Scientist: The target is an Activator of Hsp90 ATPase homologue 1/2-like C-terminal domain-containing protein. Its site spans loops, strands and helices and includes the end of the chain. The binder is a 64-residue minibinder.

Target sequence: MEEKTMRNSEDISVIIINGDIETVWDAITDEKKLKEWYAPGSPWEIPNLKVGEQAKFTLMPSVHNNLSDPYSMTMTIRTVTPYEEFSIYLDEQQMLLSFALHSERNGVSVTINSAGFNESLANLKALVEGKEIPYV

Starting binder sequence: MTIEELDKALEEFIEKAERYLKKTGKKVKKSPSFEQFLKIYKLYTRLKTKKARRIVKKVKELVQ

Predicted starting complex, target first:
Amino acid sequence: MEEKTMRNSEDISVIIINGDIETVWDAITDEKKLKEWYAPGSPWEIPNLKVGEQAKFTLMPSVHNNLSDPYSMTMTIRTVTPYEEFSIYLDEQQMLLSFALHSERNGVSVTINSAGFNESLANLKALVEGKEIPYV
Amino acid sequence: MTIEELDKALEEFIEKAERYLKKTGKKVKKSPSFEQFLKIYKLYTRLKTKKARRIVKKVKELVQ
């Protein structure tokens, strides 16, 4: 098993959020908030936010994806460094998903180590800034 | 879910998106729920077949 084989620094998604880093961190690590922004309506289960513990994401059927049944992914929490990084290892896919936070002059940056999360990150920004999420 | 069910779901999405483009001149708005499905599809198929690669390419042409 190669935990590092899928990381590519050229494939990232990044956003700057106008809010404090504690609020952004809470939104990224709270299962109820993740359900609101990551893929709205598709739940996360994070019973214990601690390295080595299991998490679960369930992609729910919707008019947007045409799935007939829920699809669940089990993950193992790899990094919990408050206000800096939350990462999870997608066990079946053998891939690391990382959310990195940095304080910037104009807000908080959030970086995901994969392309294709711009819409999810726009939802996170809206959630933290108290606005309606733009993508469902 | 089987590969066949995943292919069917994406082929139906493509058909709907093509009708939308023809009728409105607009691409389908990106959805995080669909983007997560597409990521799962790519990982599961590893894009090893011509069909999987064609499906992913077509989806990218129809979504903005």
């Amino acid at each position: 098993m190669e935990e590092k084989t899928m990381r590519n620094s050229e494939d990232i998604s990044v956003i700057i959020i106008n809010g404090d880093i504690e609020t952004v961190w809470d939104a990224i690590t709270d299962e109820k908030k993740l359900k609101e922004w990551y893929a709205p309506g598709s739940p996360w289960e994070i019973p214990n936010l601690k390295v080595g513990e299991q998490a679960k994401f369930t992609l729910m059927p919707s008019v947007h994806n045409n799935l007939s049944d829920p699809y669940s992914m089990t993950m193992t929490i790899r990094t919990v460094t408050p206000y800096e990084e939350f990462s999870i290892y997608l066990d079946e896919q053998q891939m690391l998903l990382s959310f990195a936070l940095h304080s910037e002059r104009n807000g908080v940056s959030v970086t995901i180590n994969s392309a294709g999360f711009n819409e999810s990150l726009a939802n996170l920004k809206a959630l933290v800034e108290g606005k309606e999420i733009p993508y469902v | 879910m089987t590969i066949e069910e995943l292919d069917k779901a994406l082929e139906e999405f493509i058909e709907k998106a093509e009708r939308y483009l023809k009728k409105t001149g607009k691409k389908v708005k990106k959805s995080p729920s669909f983007e997560q499905f597409l990521k799962i599809y790519k990982l599961y198929t590893r894009l090893k077949t011509k069909k999987a690669r064609r499906i992913v390419k077509k989806v990218k042409e129809l979504v903005q």

How should I read the comparisons?

Colleague: Every structure and outcome reflects a computed view of the interface, and none is a laboratory measurement. Each round makes substitutions in the working design, the best binder so far, and is judged against it.

Scientist: What does p.Pro32Ala/p.Lys39Asn do?

Colleague: It is predicted to stabilize the complex greatly and becomes the working design. In binder helix 2, Ala32 gives up proline's packing against target Pro40 and Val136 but gains a backbone hydrogen bond with Val136, plausibly because alanine has the amide hydrogen that proline lacks. Binder Asn39 bonds to the target backbone at Gly116 instead of Ala115 and loses lysine's packing. Either substitution could be responsible.

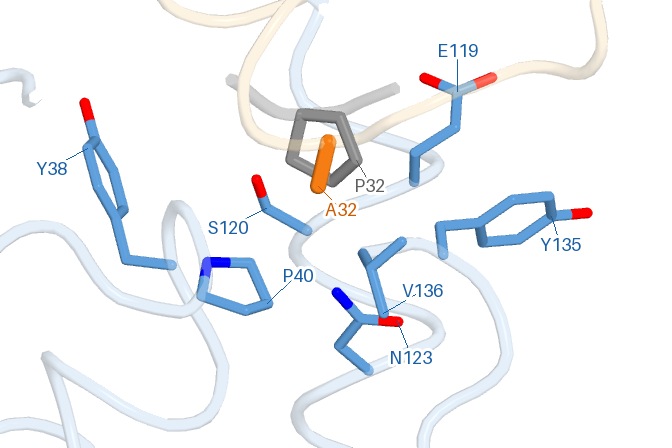
The p.Pro32Ala substitution, with the old side chain gray, the new one orange, and target residues including Pro40, Tyr135 and Val136 blue. Dashes in these pictures mark polar contacts in a single prediction; the description keeps to bonds found in a majority of the models.

Scientist: And p.Phe13Tyr/p.Lys27Leu/p.Ala32Pro?

Colleague: This is predicted to destabilize the complex greatly. Restoring proline removes the backbone bond to target Val136, and the binder shifts. Its Tyr13, in helix 1, rests against target Asn66, while loop position 27 makes no lasting contact either way. Proline is the likeliest cause, though it is not isolated.

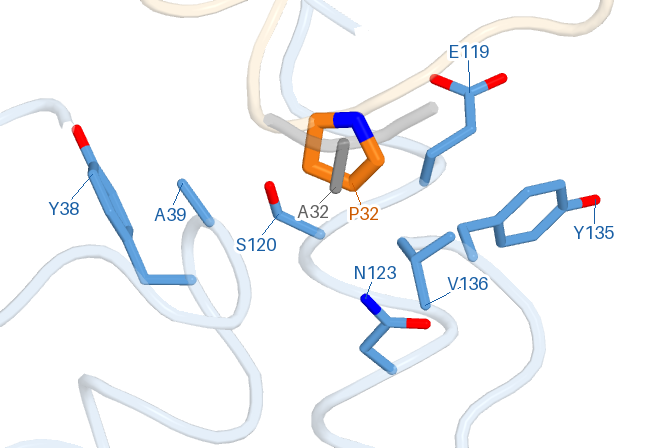
The p.Ala32Pro substitution beside target Glu119, Tyr135 and Val136.

Scientist: How does p.Leu43Tyr fare?

Colleague: Predicted stability is about the same, so leucine stays. Both side chains reach from helix 2 to target Gln93 and Met95. Tyrosine also meets target Leu90 and hydrogen-bonds to Ser114, suggesting room for a ring but little reward for it.

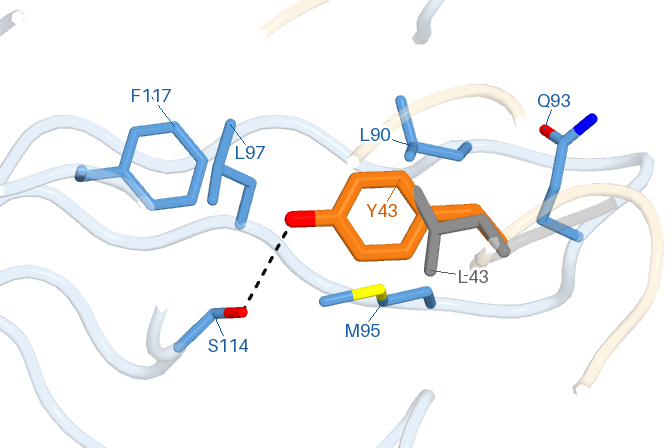
The p.Leu43Tyr substitution among target Leu90, Gln93, Met95 and Ser114.

Scientist: What about p.Phe13Tyr alone?

Colleague: It leaves predicted stability essentially unchanged and is not kept. Phenylalanine grazes target His64 and Asn66, whereas tyrosine settles against Asn66. By itself, then, this substitution does not explain the second round's loss.

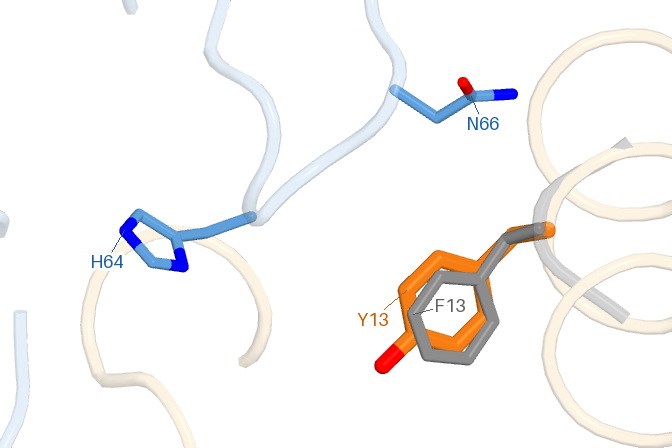
The p.Phe13Tyr substitution near target His64 and Asn66.

Scientist: What happens with p.Ile40Ala/p.Leu43Tyr/p.Arg46Met?

Colleague: Together they are predicted to destabilize the complex. In helix 2, the shorter Ala40 keeps target Tyr71 and Met73 but no longer reaches Leu59. In the following binder loop, Met46 loses arginine's hydrogen bond to the backbone of target Gln93. Since p.Leu43Tyr was neutral alone, these losses are the likelier causes.

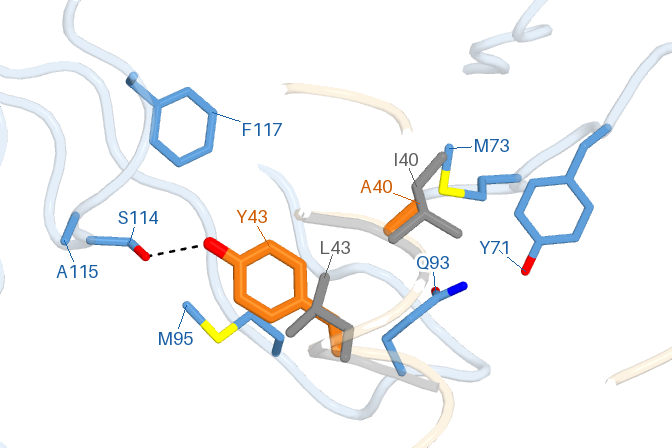
The p.Ile40Ala/p.Leu43Tyr substitutions with target Tyr71, Met73, Gln93 and Met95.

Scientist: And p.Lys30Tyr/p.Ile40Leu?

Colleague: The pair is predicted to destabilize the complex sharply. Binder loop residue 30 loses its salt bridge to target Glu119 and its packing against Tyr135. Binder Leu40 retains target Tyr71 but not Leu59 or Met73, so side-chain shape may matter. The binder's hydrogen bonds from Ser31 and Ala32 to target Val136 also disappear. Neither substitution can be blamed alone.

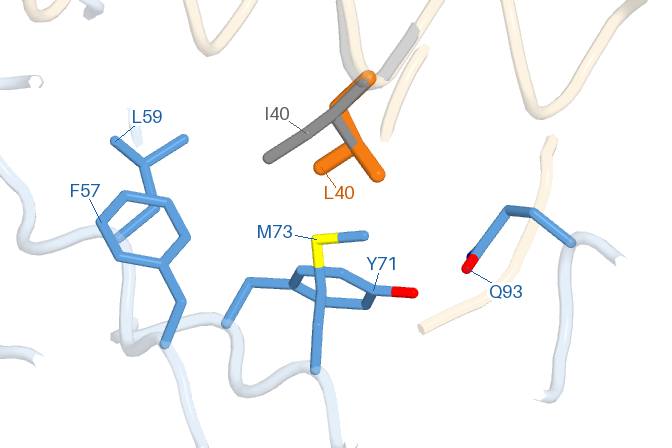
The p.Ile40Leu substitution beside target Leu59, Tyr71 and Met73.

Scientist: What does p.Ala32Ile do?

Colleague: A large destabilization is predicted. Alanine nestles against target Glu119 and Tyr135 while bonding to Val136, but the isoleucine variant cannot be placed reliably, so its contacts are unknown. A bulky, branched side chain may fit poorly here.

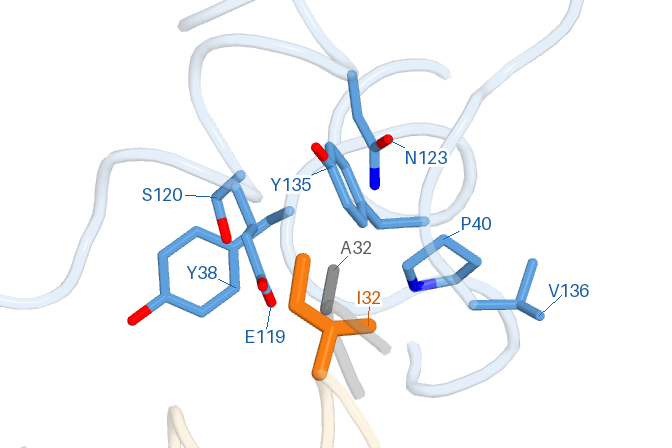
The p.Ala32Ile substitution with target Glu119, Tyr135 and Val136.

Scientist: How about p.Lys30Tyr/p.Asn39Gln/p.Val59Ile?

Colleague: These are predicted to destabilize the complex strongly. Binder Tyr30 again forfeits the salt bridge to target Glu119 and the contact with Tyr135. Binder Gln39 moves its hydrogen bond to the backbone of target Ala115 and lies against Gly116 and Phe117. Position 59, in binder helix 3, has no persistent contact before or after. The recurring loss of lysine makes it the main suspect.

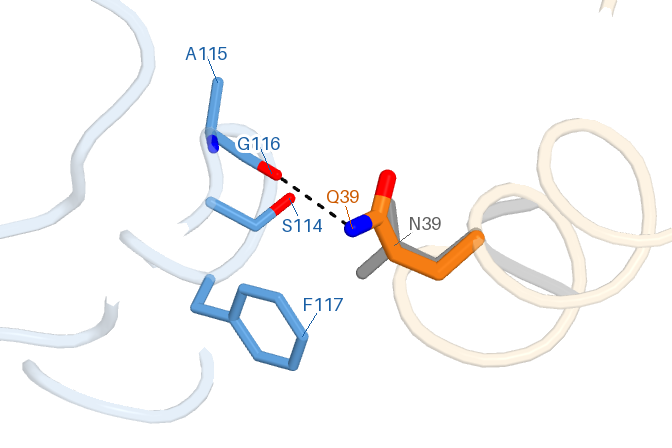
The p.Asn39Gln substitution alongside target Ala115, Gly116 and Phe117.

Scientist: And p.Phe34Leu?

Colleague: It is predicted to stabilize the complex and joins the working design. Phenylalanine in helix 2 pressed against target His64 and Asn65, which leucine only brushes. Elsewhere, binder Ala9 gains a backbone hydrogen bond to target Asn66, and binder Glu35 and Asn39 gain packing against target Gly116 and Phe117, respectively. The binder may seat better overall, since the local contacts do not explain the gain.

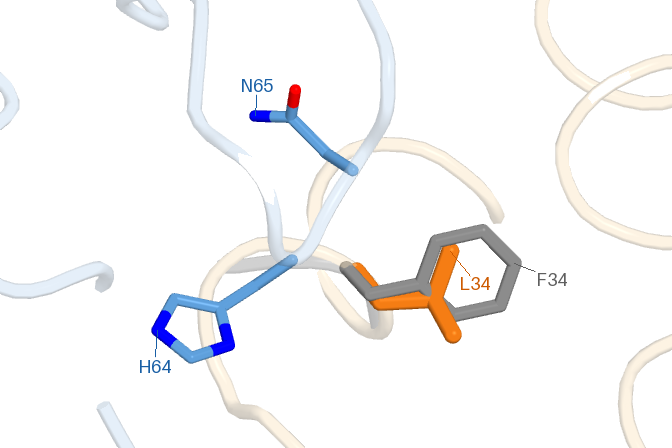
The p.Phe34Leu substitution next to target His64 and Asn65.

Scientist: What comes of p.Leu6Met/p.Ala9Val/p.Tyr44Asn?

Colleague: The combination is predicted to stabilize the complex, and all three are carried forward. In helix 1, Met6 reaches target Tyr71, where leucine had no regular partner, and Val9 adds packing against target Asn66 and Leu67. In helix 2, Asn44 hydrogen-bonds to target Tyr71, which the old tyrosine only skimmed. A closer fit here may outweigh contacts lost elsewhere, but the contributions cannot be separated.

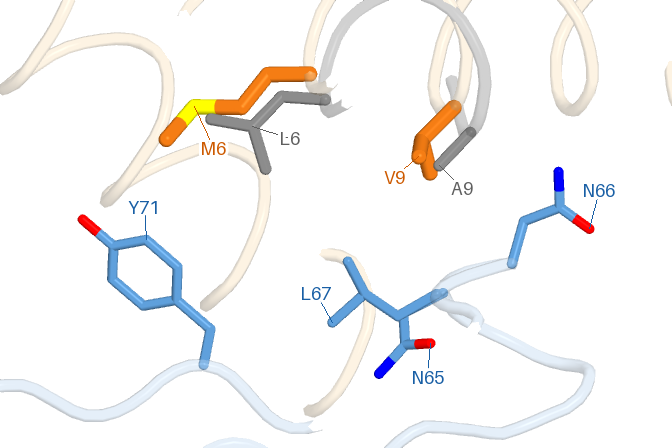
The p.Leu6Met/p.Ala9Val substitutions near target Asn66, Leu67 and Tyr71.

Scientist: What about p.Ala32Gly/p.Leu43Phe?

Colleague: It is predicted to destabilize the complex severely. No trustworthy arrangement emerges, so the new contacts cannot be read. Binder position 43 tolerated a ring earlier, which casts suspicion on glycine: it removes the methyl group facing target Glu119 and Tyr135 and may loosen helix 2.

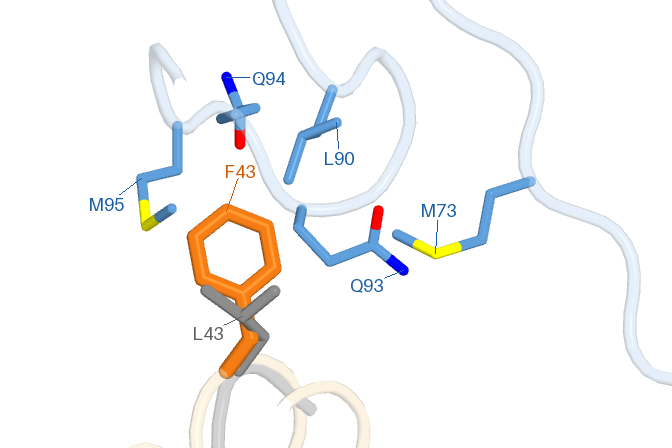
The p.Leu43Phe substitution, with the variant overlaid on the earlier design's pose, near target Leu90, Gln93 and Met95.

Scientist: And p.Phe13Ile/p.Ser31Asp/p.Ala32Arg?

Colleague: A large loss of stability is predicted. Binder Ile13 gains packing against target Asn65 and Asn66, while binder Asp31 trades serine's bond to target Val136 for one to Ser62. Binder Arg32 forms a salt bridge with target Glu119, but binder Lys30 loses its own. Arginine may displace a useful partner, although the other substitutions could contribute.

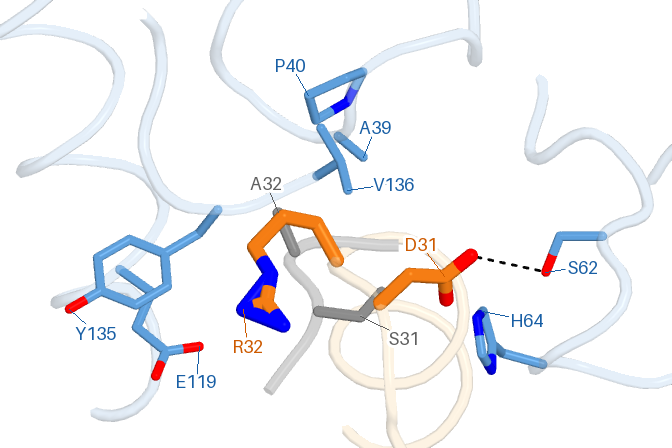
The p.Ser31Asp/p.Ala32Arg substitutions among target Ser62, His64, Glu119 and Val136.

Scientist: How does p.Lys29Arg/p.Lys30Tyr/p.Gln36Trp fare?

Colleague: This set is predicted to destabilize the complex greatly. In the binder loop, Arg29 gains a bond to the backbone of target Pro134, but Tyr30 loses the salt bridge. In helix 2, Trp36 keeps glutamine's hydrogen bond to target Tyr38, drops the one to Ser120, and extends to Phe57, Leu59, Tyr71 and Met73. Binder Ala32 loses its packing, so the added bulk may come at the expense of the existing fit.

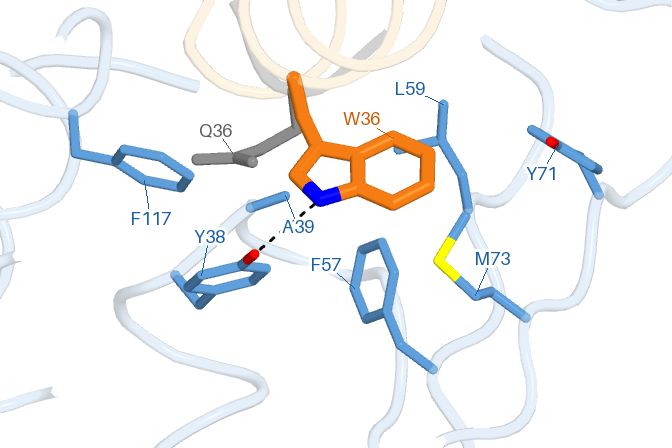
The p.Gln36Trp substitution among target Tyr38, Phe57, Leu59, Tyr71 and Met73.

Scientist: What does p.Glu12Pro/p.Lys30Leu do?

Colleague: It is predicted to destabilize the complex. Binder Leu30 preserves packing against target Glu119 and Tyr135 but cannot form the salt bridge, suggesting that charge matters. Binder position 12 hardly meets target Asn66 either way, though proline could also disturb helix 1.

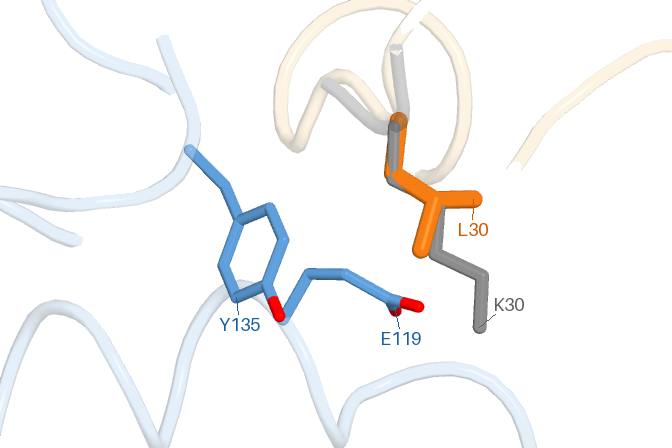
The p.Lys30Leu substitution beside target Glu119 and Tyr135.

Scientist: And p.Phe37Trp?

Colleague: Little change in stability is predicted, so phenylalanine remains. Tryptophan in helix 2 keeps target Leu59 and Leu67 and adds Asn65 and Tyr71. Binder Met1, Leu34 and Asn39 each lose some packing, which may cancel the benefit.

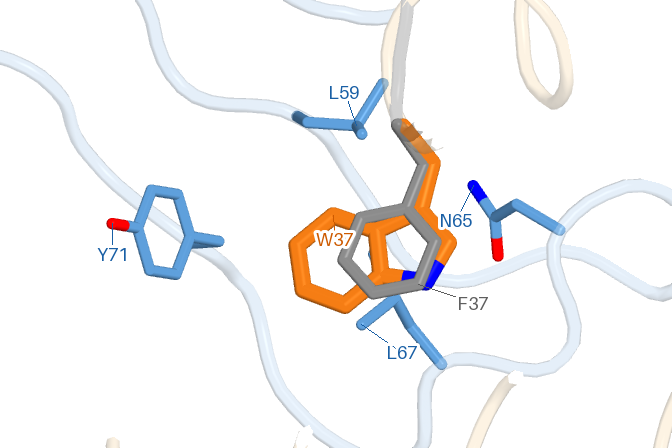
The p.Phe37Trp substitution with target Leu59, Asn65, Leu67 and Tyr71.

Scientist: What about p.Leu34Arg/p.Glu35Asp?

Colleague: The complex is predicted to be about as stable, and the working design stands. Binder Arg34 adds a hydrogen bond to the backbone of target His64. The shorter Asp35 beside it loses packing against target Gly116 and Glu119 yet remains near the latter's negative charge. Hydrogen bonds from helix 1 to target Asn66 also go, so gains and losses may balance.

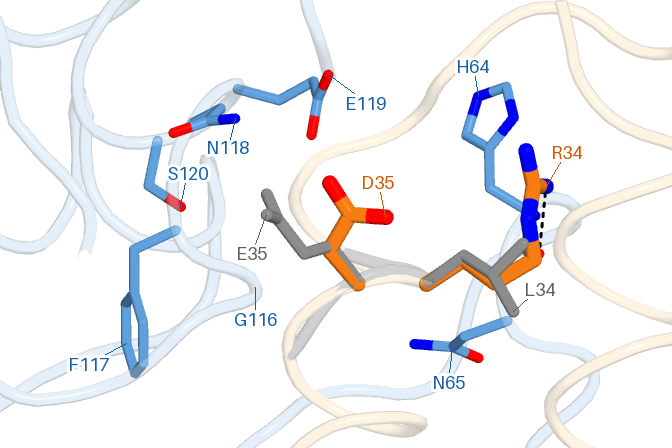
The p.Leu34Arg/p.Glu35Asp substitutions near target His64, Asn65, Gly116 and Glu119.

Scientist: Which design ranks highest overall?

Colleague: The one carrying p.Leu6Met/p.Ala9Val/p.Pro32Ala/p.Phe34Leu/p.Lys39Asn/p.Tyr44Asn. Together these are predicted to stabilize the complex greatly relative to the start, with a confidently modelled interface.

Its sequence: MTIEEMDKVLEEFIEKAERYLKKTGKKVKKSASLEQFLNIYKLNTRLKTKKARRIVKKVKELVQ

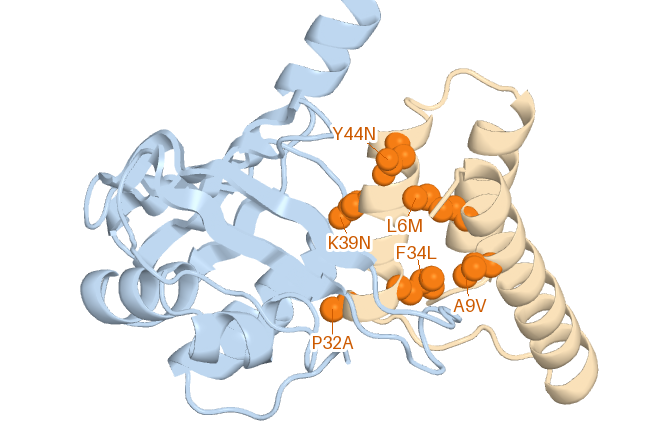
The whole final complex, with the target pale blue, the binder pale orange, and side chains that differ from the start as orange spheres.

Scientist: So what does this target want from a binder?

Colleague: The predictions favor an interface carried by helix 2 and the loop before it. They prefer lysine at binder position 30 to pair with target Glu119, serine at 31 to bond with target Val136, and alanine at 32, which is small and has a free backbone amide. Along the helix, binder Gln36 and Asn39 offer hydrogen bonds to target Tyr38, Ser120 and Gly116. Hydrophobic side chains at binder positions 37, 40 and 43 cover target Leu59, Leu67, Tyr71, Met73 and Met95.

Leucine is favored over phenylalanine at binder position 34. Binder Met6, Val9 and Asn44 are favored as a group, engaging target Asn66, Leu67 and Tyr71.

The predictions argue against replacing binder Ala32 or Lys30 and, more tentatively, Ile40, although only p.Ala32Ile isolates such a penalty. Larger aromatic side chains at binder positions 13, 37 and 43 add contacts without a predicted gain in stability, so extra contact alone is no reason to keep a substitution.